Researcher: The target is a heme NO-binding domain-containing protein from Acidiphilium: MIGLIPFLVDRFTTSHCGGDARQTILTACGQPPDFEFNIAQTYDDDLCRTVITAMAARTGLTVPDLYDRLGVFFLDWLAENLGSLFVGAEDTASFLMRLPIVYNSFAGTARGSGLQGAFEVVSVRPNGDHLRVTYQSQARFAGFYASFMRAVAAHFKQPIAINILAGDLDSPFCVFDVAALPVHPTPPSARQIYARDQPEVILCHGD

The starting nanobody, numbered sequentially along its chain, is: QVQLQESGGGLVQAGGSLRLSCAASGNLSKHLVMGWYRQAPGKEREFVAAINLQEDTDYADSVKGRFTISRDNAKNTVYLQMNSLKPEDTAVYYCASINTDYWGQGTQVTVSS

This is the structural model for those sequences.
């Protein structure tokens, strides 16, 4: 797994659960208490899944609910640290078309040269008025990517439908069909308001 | 241009077996996920099985344990081994490049009682 993903999971844990909860989670995953994810490194897929599972258990959140919160956190981090990614992206589809370059730059180049460069962890293609989005990794992180696509849609205020054509959210691959929904004047959902506005929530302090 | 050509369909008795093949042509580096769908008369097309480049698989619940999808990347071919066939499996079977939305013309499978 590219170091960007576990780096952001660790920052989210620290920000929303505090340092004591972070140390408890890392210790439960067999890591030293001063362990830090480096964004420029790669990590075992099992470690990242173990950290996410431990965080879900500690917070009492389901893994899908945790992914929804991580999706918004990641989008905000990209806006602050990779603001160029947003330049000229005026809608959900335009933004989603840019993401494979970021992901595959971290993952694809780490695999070496030649035919391995044709392997993509994330692929986004136009398909008529829809997008065809493909996730492939033994990390089984497709659920996070589905949540992230919803966070992008909320940011642009452009509702989308996401359908799974093959695989599932916990499988090594998942093929999504992504379509814009008709614009309907409705208030944002409470989850979208809280996730995008990032109200301070102390998840690991309970309560 | 990508072309997908199915073969191996036919008439078989219940409890029998068939092996479907799908030969793909053109630039195949973009066909990350290949699979099979089926359509019975008067019904919508439904998912059957999928396989990625790493040979990870996904199956519809109705075919798990009876059908096996495989691929030969050197021959650019995807296979569906169908065992313990039931009359409910009667359909036109379509090969697809699921991530690129390319489809074959279909091959008929008929399972008699």
């Amino acid at each position: 797994m590219i170091g960007l993903i576990p780096f952001l999971v660790d920052r989210f844990t620290t920000s929303h659960c505090g340092g004591d909860a972070r140390q408890t989670i890392l210790t439960a995953c067999g890591q030293p208490p001063d362990f830090e994810f480096n964004i420029a490194q790669t990590y075992d897929d099992d470690l990242c899944r173990t950290v996410i599972t431990a965080m879900a258990a500690r917070t009492g959140l389901t893994v899908p609910d945790l992914y929804d919160r991580l999706g918004v956190f990641f989008l905000d981090w990209l806006a602050e640290n990779l603001g160029s990614l947003f330049v000229g992206a005026e809608d959900t589809a335009s933004f989603l078309m840019r993401l494979p370059i970021v992901y595959n730059s971290f993952a694809g180049t780490a695999r070496g040269s030649g035919l391995q460069g044709a392997f993509e962890v994330v692929s986004v293609r136009p398909n008529g008025d829809h997008l065809r989005v493909t996730y492939q990794s033994q990390a089984r992180f497709a659920g996070f990517y589905a949540s992230f696509m919803r966070a992008v849609a909320a940011h642009f205020k452009q509702p989308i439908a996401i359908n799974i054509l093959a695989g599932d959210l916990d499988s090594p691959f998942c093929v999504f069909d992504v379509a814009a929904l008709p614009v309907h004047p409705t208030p944002p959902s409470a989850r979208q308001i809280y996730a995008r506005d990032q109200p301070e929530v102390i998840l690991c302090h309970g309560d | 241009q990508v072309q997908l050509q199915e073969s191996g369909g036919g008439l078989v008795q219940a409890g029998g077996s068939l092996r479907l093949s799908c030969a793909a042509s053109g630039n195949l580096s973009k066909h990350l996920v290949m699979g099979w769908y089926r359509q019975a008369p008067g019904k919508e097309r439904e998912f059957v099985a999928a396989i990625n480049l790493q040979e990870d698989t996904d199956y519809a619940d109705s075919v798990k344990g009876r059908f096996t999808i495989s691929r030969d990347n050197a021959k650019n071919t995807v296979y569906l081994q169908m065992n313990s066939l039931k009359p409910e499996d009667t359909a036109v079977y379509y090969c697809a490049s699921i991530n690129t939305d390319y489809w074959g013309q279909g091959t008929q499978v008929t399972v008699s009682s």

Modeller: All structures and binding outcomes here are computed from models, not measured.

Researcher: Is the mutant with N52I, N99F and D101Q predicted to bind worse than the starting design?

Modeller: Yes, far worse. Originally, Asn52 in CDR2 rests on target Phe173. In CDR3, Asn99 only grazes the target, while Asp101 hydrogen-bonds to its Asn127 and forms a salt bridge with its Arg132. Neutral glutamine cannot keep that bridge, a plausible cost, but the mutant has no reliable pose to inspect.

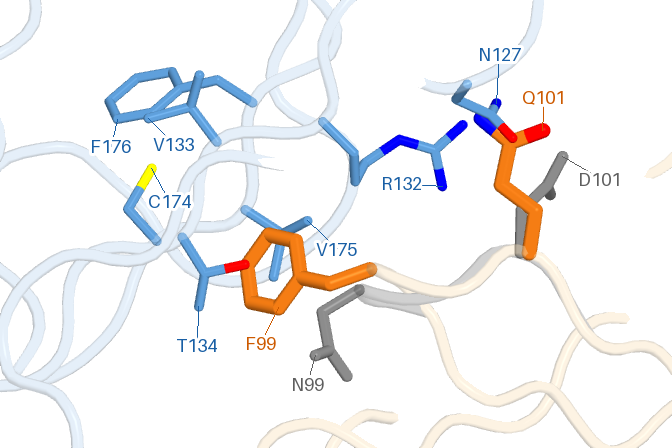
D101Q and N99F overlaid on the earlier pose near target Asn127, Arg132 and Thr134, with old side chains gray, new ones orange and target residues blue. Each close-up shows one of several predicted models, with close polar atoms joined by dashes; only those that persist from model to model count as bonds in the text.

Researcher: If built, would a mutant with L32I, V33F and D58E beat the working design, still our starting sequence?

Modeller: Probably not; it is predicted to fall short. In CDR1, Leu32 contacts target Thr134, and Val33 lies against Phe173 and Val175. Asp58 in CDR2 hydrogen-bonds to the target backbone at Gly167. A longer glutamate might overshoot that bond, but no dependable pose emerges to separate the mutations.

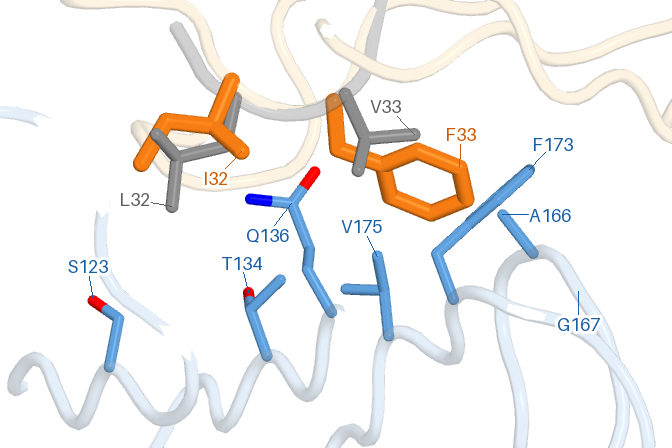
V33F and L32I overlaid on the earlier pose near target Thr134, Phe173 and Val175.

Researcher: Do A50Y and D58N improve recognition of the target?

Modeller: No, predicted recognition worsens sharply, and the binder's placement becomes uncertain. Its Ala50, in CDR2, and Asp58 both touch target Phe173. Asparagine is about aspartate's size, whereas tyrosine adds a whole ring, so I suspect crowding at position 50.

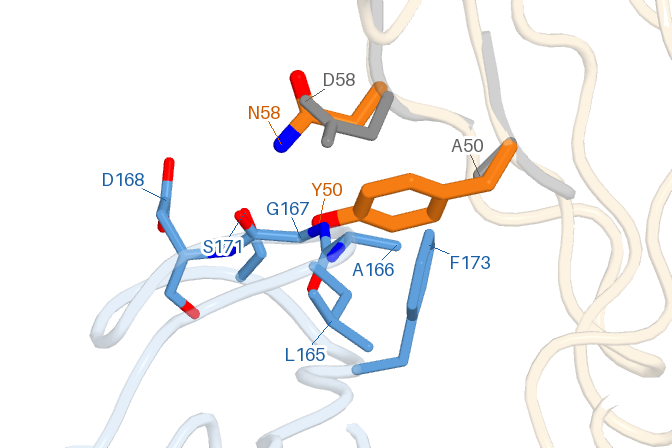
A50Y and D58N overlaid on the earlier pose near target Gly167 and Phe173.

Researcher: Do V33G and N99F reduce the predicted affinity?

Modeller: Yes, it seems to decrease. Glycine removes the side chain that meets target Phe173 and Val175, while phenylalanine adds bulk where Asn99 made little contact. Either could matter, and the model finds no convincing pose.

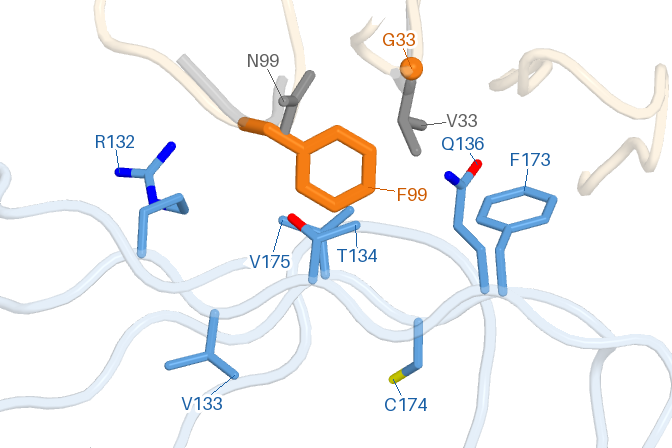
N99F and V33G overlaid on the earlier pose near target Arg132, Phe173 and Val175.

Researcher: Is the binder improved by D58N, N99D and T100Q?

Modeller: It appears so in the predictions, and this becomes the working design. Asn58 keeps the bond to target Gly167, Asp99 still only brushes the surface, and Gln100 in CDR3 leans on target Arg125 as threonine did. Asp99 might suit the nearby target Arg125 and Arg132 electrostatically, but the unchanged contacts don't explain the gain. Since D58N is tolerated here, A50Y looks the likelier cause of their joint loss.

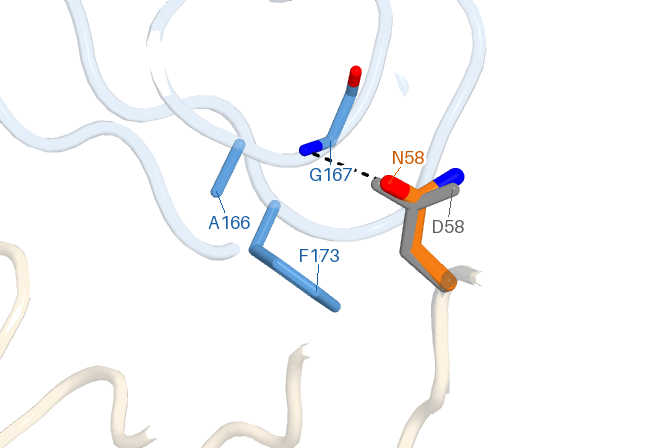
D58N beside target Ala166, Gly167 and Phe173.

Researcher: Gain, loss or no change from I98T and D99Y?

Modeller: A large predicted loss, with no trustworthy pose. Ile98 in CDR3 hydrogen-bonds through its backbone to target Arg132 and packs against Ala166 and Val175. Smaller, polar threonine would probably cover that hydrophobic patch less well, though trading Asp99 for a bulky tyrosine may also contribute.

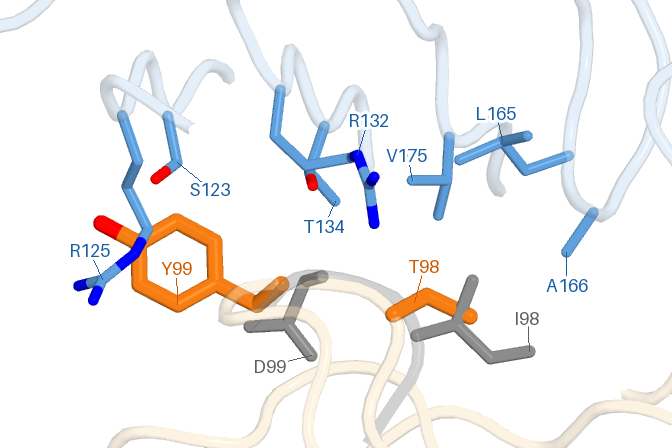
I98T and D99Y overlaid on the earlier pose near target Arg132, Ala166 and Val175.

Researcher: Is the mutant with D99S and D101T expected to bind worse than the working design?

Modeller: Yes, much worse. Ser99 now contacts target Thr134, Leu32 reaches target Glu120, and Gln100 leaves Arg125 to hydrogen-bond with Glu120. Thr101 still touches target Arg132, but the salt bridge and the bond to Asn127 are gone. The new contacts apparently cannot make up for removing two negative charges beside the target's arginines.

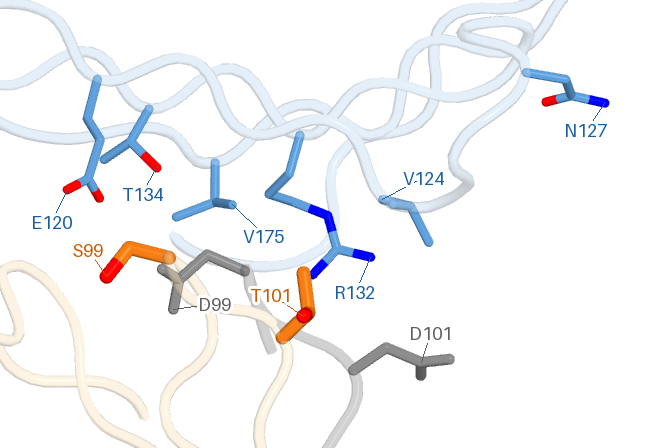
D99S and D101T near target Glu120, Asn127, Arg132 and Thr134.

Researcher: If built, would the Q100K mutant beat the working design?

Modeller: Probably not; its predicted binding is weaker. Lys100 gives up glutamine's contact with target Arg125 for a salt bridge with Glu120, and Leu32 picks up target Gln136. Those gains don't explain the decline. An exposed salt bridge may simply repay little, because both charges are already well solvated by water.

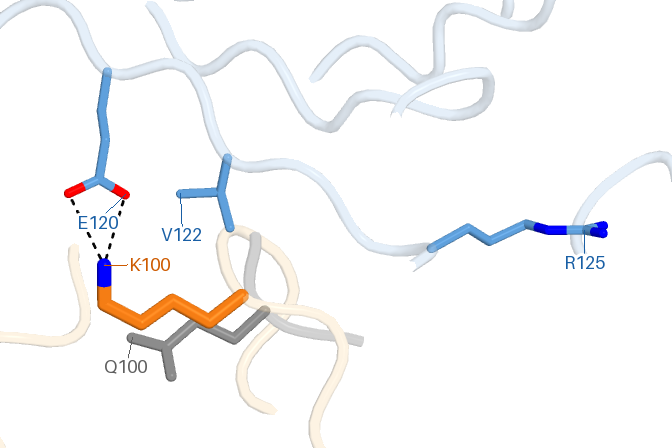
Q100K near target Glu120, Val122 and Arg125.

Researcher: Do N52F and L53M improve recognition?

Modeller: No, it is predicted to worsen greatly. In CDR2, Asn52 sits against target Phe173, and Leu53 hardly reaches Gln136. Aromatic rings can stack favorably, but there may be no room for another here. Lacking a reliable pose, I can't divide the blame.

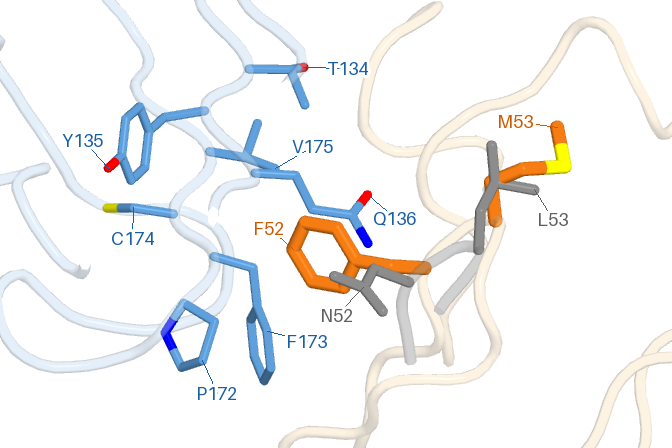
N52F and L53M near target Gln136, Pro172 and Phe173.

Researcher: Do V33W, D99W and Q100W reduce the predicted affinity?

Modeller: No, it seems steady, so the working design stays. The binder shifts position. Trp33 hydrogen-bonds to target Glu120 and contacts Thr134, Gln136 and Phe173. Trp99 lies across Glu120, Val122 and Arg132, hydrogen-bonding to Thr134 and, through its backbone, Arg132. Trp100 covers target Val122 and Val124.

The binder's Phe47 and Asn58 also gain contacts, but Leu32 leaves target Thr134, Asn52 leaves Phe173, and Asp56 loses its bond to Gln138. Large rings can therefore fit at positions 33 and 99, with gains and losses seemingly cancelling.

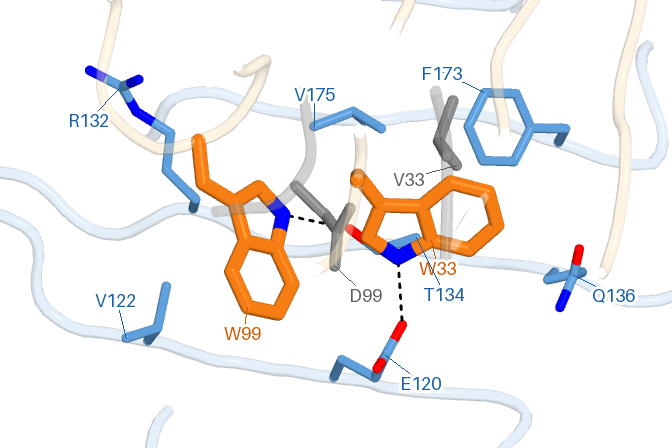
D99W and V33W near target Glu120, Arg132, Thr134 and Phe173.

Researcher: Is the binder improved by A50M, T57F and D101H?

Modeller: It appears not; predicted binding is far worse, with no settled pose. Met50 and Phe57 both add bulk in CDR2 near target Phe173, which Ala50 touches and Thr57 only skims. His101 removes the negative charge paired with target Arg132. Crowding and the missing charge are both plausible causes.

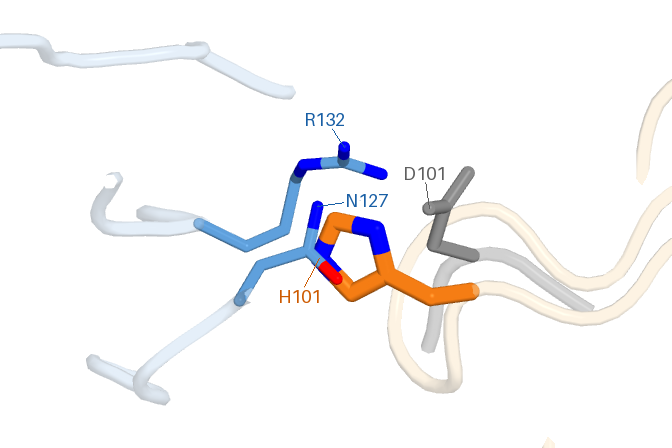
D101H overlaid on the earlier pose near target Asn127 and Arg132.

Researcher: Gain, loss or no change from L53T?

Modeller: A predicted gain, and it joins the working design. Leu53 made little contact with target Gln136, whereas Thr53 hydrogen-bonds to it. A short side chain with a hydroxyl seems to suit that polar amide better than a hydrocarbon does. As the only mutation, it earns the credit.

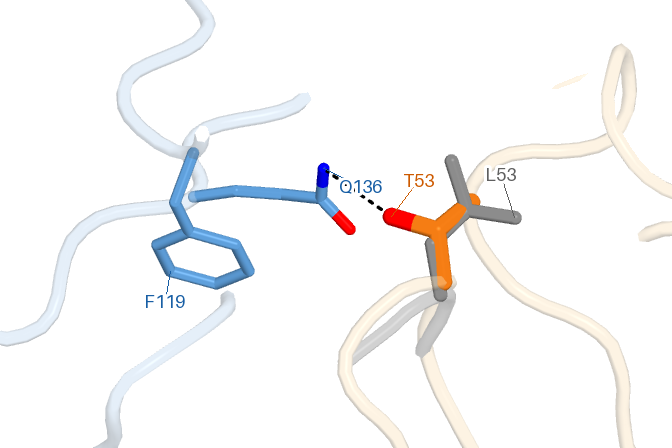
L53T beside target Phe119 and Gln136.

Researcher: Is the mutant with A50K, T57P and D101F predicted to bind worse than the working design?

Modeller: Yes, by a wide margin, and its pose is unresolved. Lysine puts a long, charged chain where Ala50 meets target Phe173, proline may distort the CDR2 backbone, and Phe101 cannot form a salt bridge with target Arg132. Any of these could be responsible.

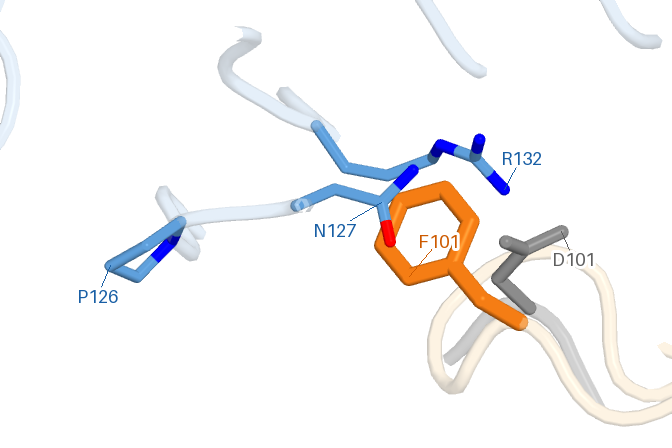
D101F overlaid on the earlier pose near target Pro126, Asn127 and Arg132.

Researcher: If built, would a mutant with N52S and Q100R beat the working design?

Modeller: Most likely yes, by the predictions, so both are carried forward. In the design with Thr53, Asn52 hydrogen-bonds to target Gln136. Ser52 gives that up but stays on Phe173, while Thr53 adds a backbone bond to Gln136. Arg100 leaves target Arg125 and only grazes Val122 and Val124.

Elsewhere, Leu32 gains target Glu120, framework Tyr37 swaps its bond to the Leu165 backbone for contact with Pro188, and Asp101 stops packing against Asn127. The smaller serine may let CDR2 settle better, but neither mutation is tested alone.

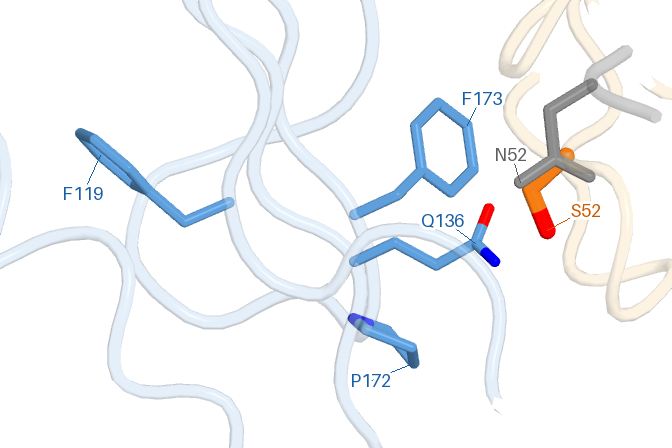
N52S near target Gln136, Pro172 and Phe173.

Researcher: Does Q54H improve recognition?

Modeller: No, predicted recognition is about the same, so Gln54 stays. Histidine at this CDR2 position rests on target Gln136 much as glutamine does. Thr53 loses its backbone bond to Gln136 at no evident cost, suggesting that this bond alone is not decisive.

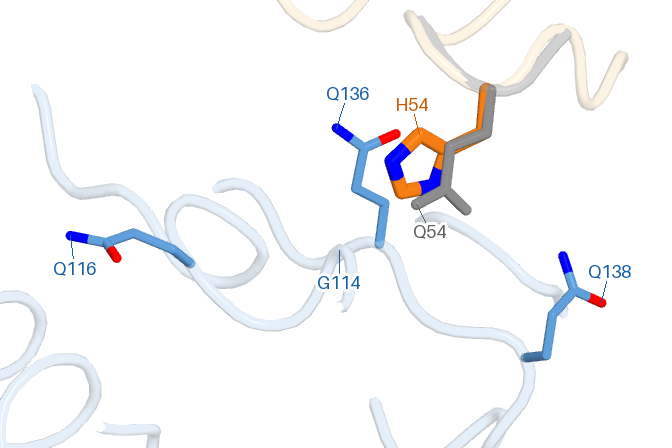
Q54H near target Gln116, Gln136 and Gln138.

Researcher: Do S29F, T53V and D56Q reduce the predicted affinity?

Modeller: Yes, it seems to fall steeply, and no credible pose emerges. Ser29 in CDR1 has no consistent target contact. Valine resembles Thr53 in shape but lacks the hydroxyl for bonding to target Gln136. Asp56 in CDR2 hydrogen-bonds to target Gln138 and touches Pro172 and Phe173, an arrangement that a longer glutamine may upset. The separate effects are unknown.

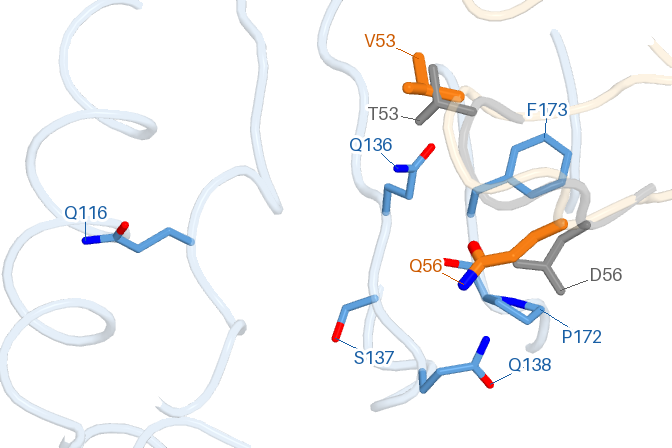
D56Q and T53V overlaid on the earlier pose near target Gln136, Gln138 and Phe173.

Researcher: Which design is best overall?

Modeller: The one carrying N52S, L53T, D58N, N99D and Q100R. It has a confidently modelled interface and is predicted to bind far better than the start: QVQLQESGGGLVQAGGSLRLSCAASGNLSKHLVMGWYRQAPGKEREFVAAISTQEDTNYADSVKGRFTISRDNAKNTVYLQMNSLKPEDTAVYYCASIDRDYWGQGTQVTVSS

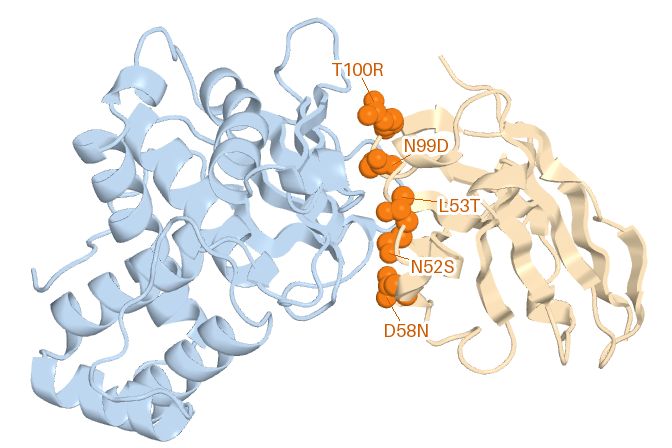
The final complex, with the target pale blue, the binder pale orange and side chains that differ from the start as orange spheres.

Researcher: What does this target want from a binder?

Modeller: The predictions favor hydrophobic cover from the binder's Val33 and Ile98 over the target's strand residues Leu165, Ala166, Phe173 and Val175, with small side chains at binder positions 50 and 52 against Phe173. Around that patch, they favor short polar partners: Thr53 for target Gln136, Asp56 for Gln138 and Asn58 for the Gly167 backbone. The binder's Asp101 supplies a negative charge for target Arg132, while Leu32 rests on Glu120 and Thr134, and framework Tyr37, Arg45 and Trp103 meet target Pro188.

They argue against bulk at binder positions 50 and 52 and against replacing Asp101, although those mutations always come with others. Extra contacts alone are not enough: the tryptophans bring no predicted gain, and Lys100 is predicted to weaken binding despite its new salt bridge.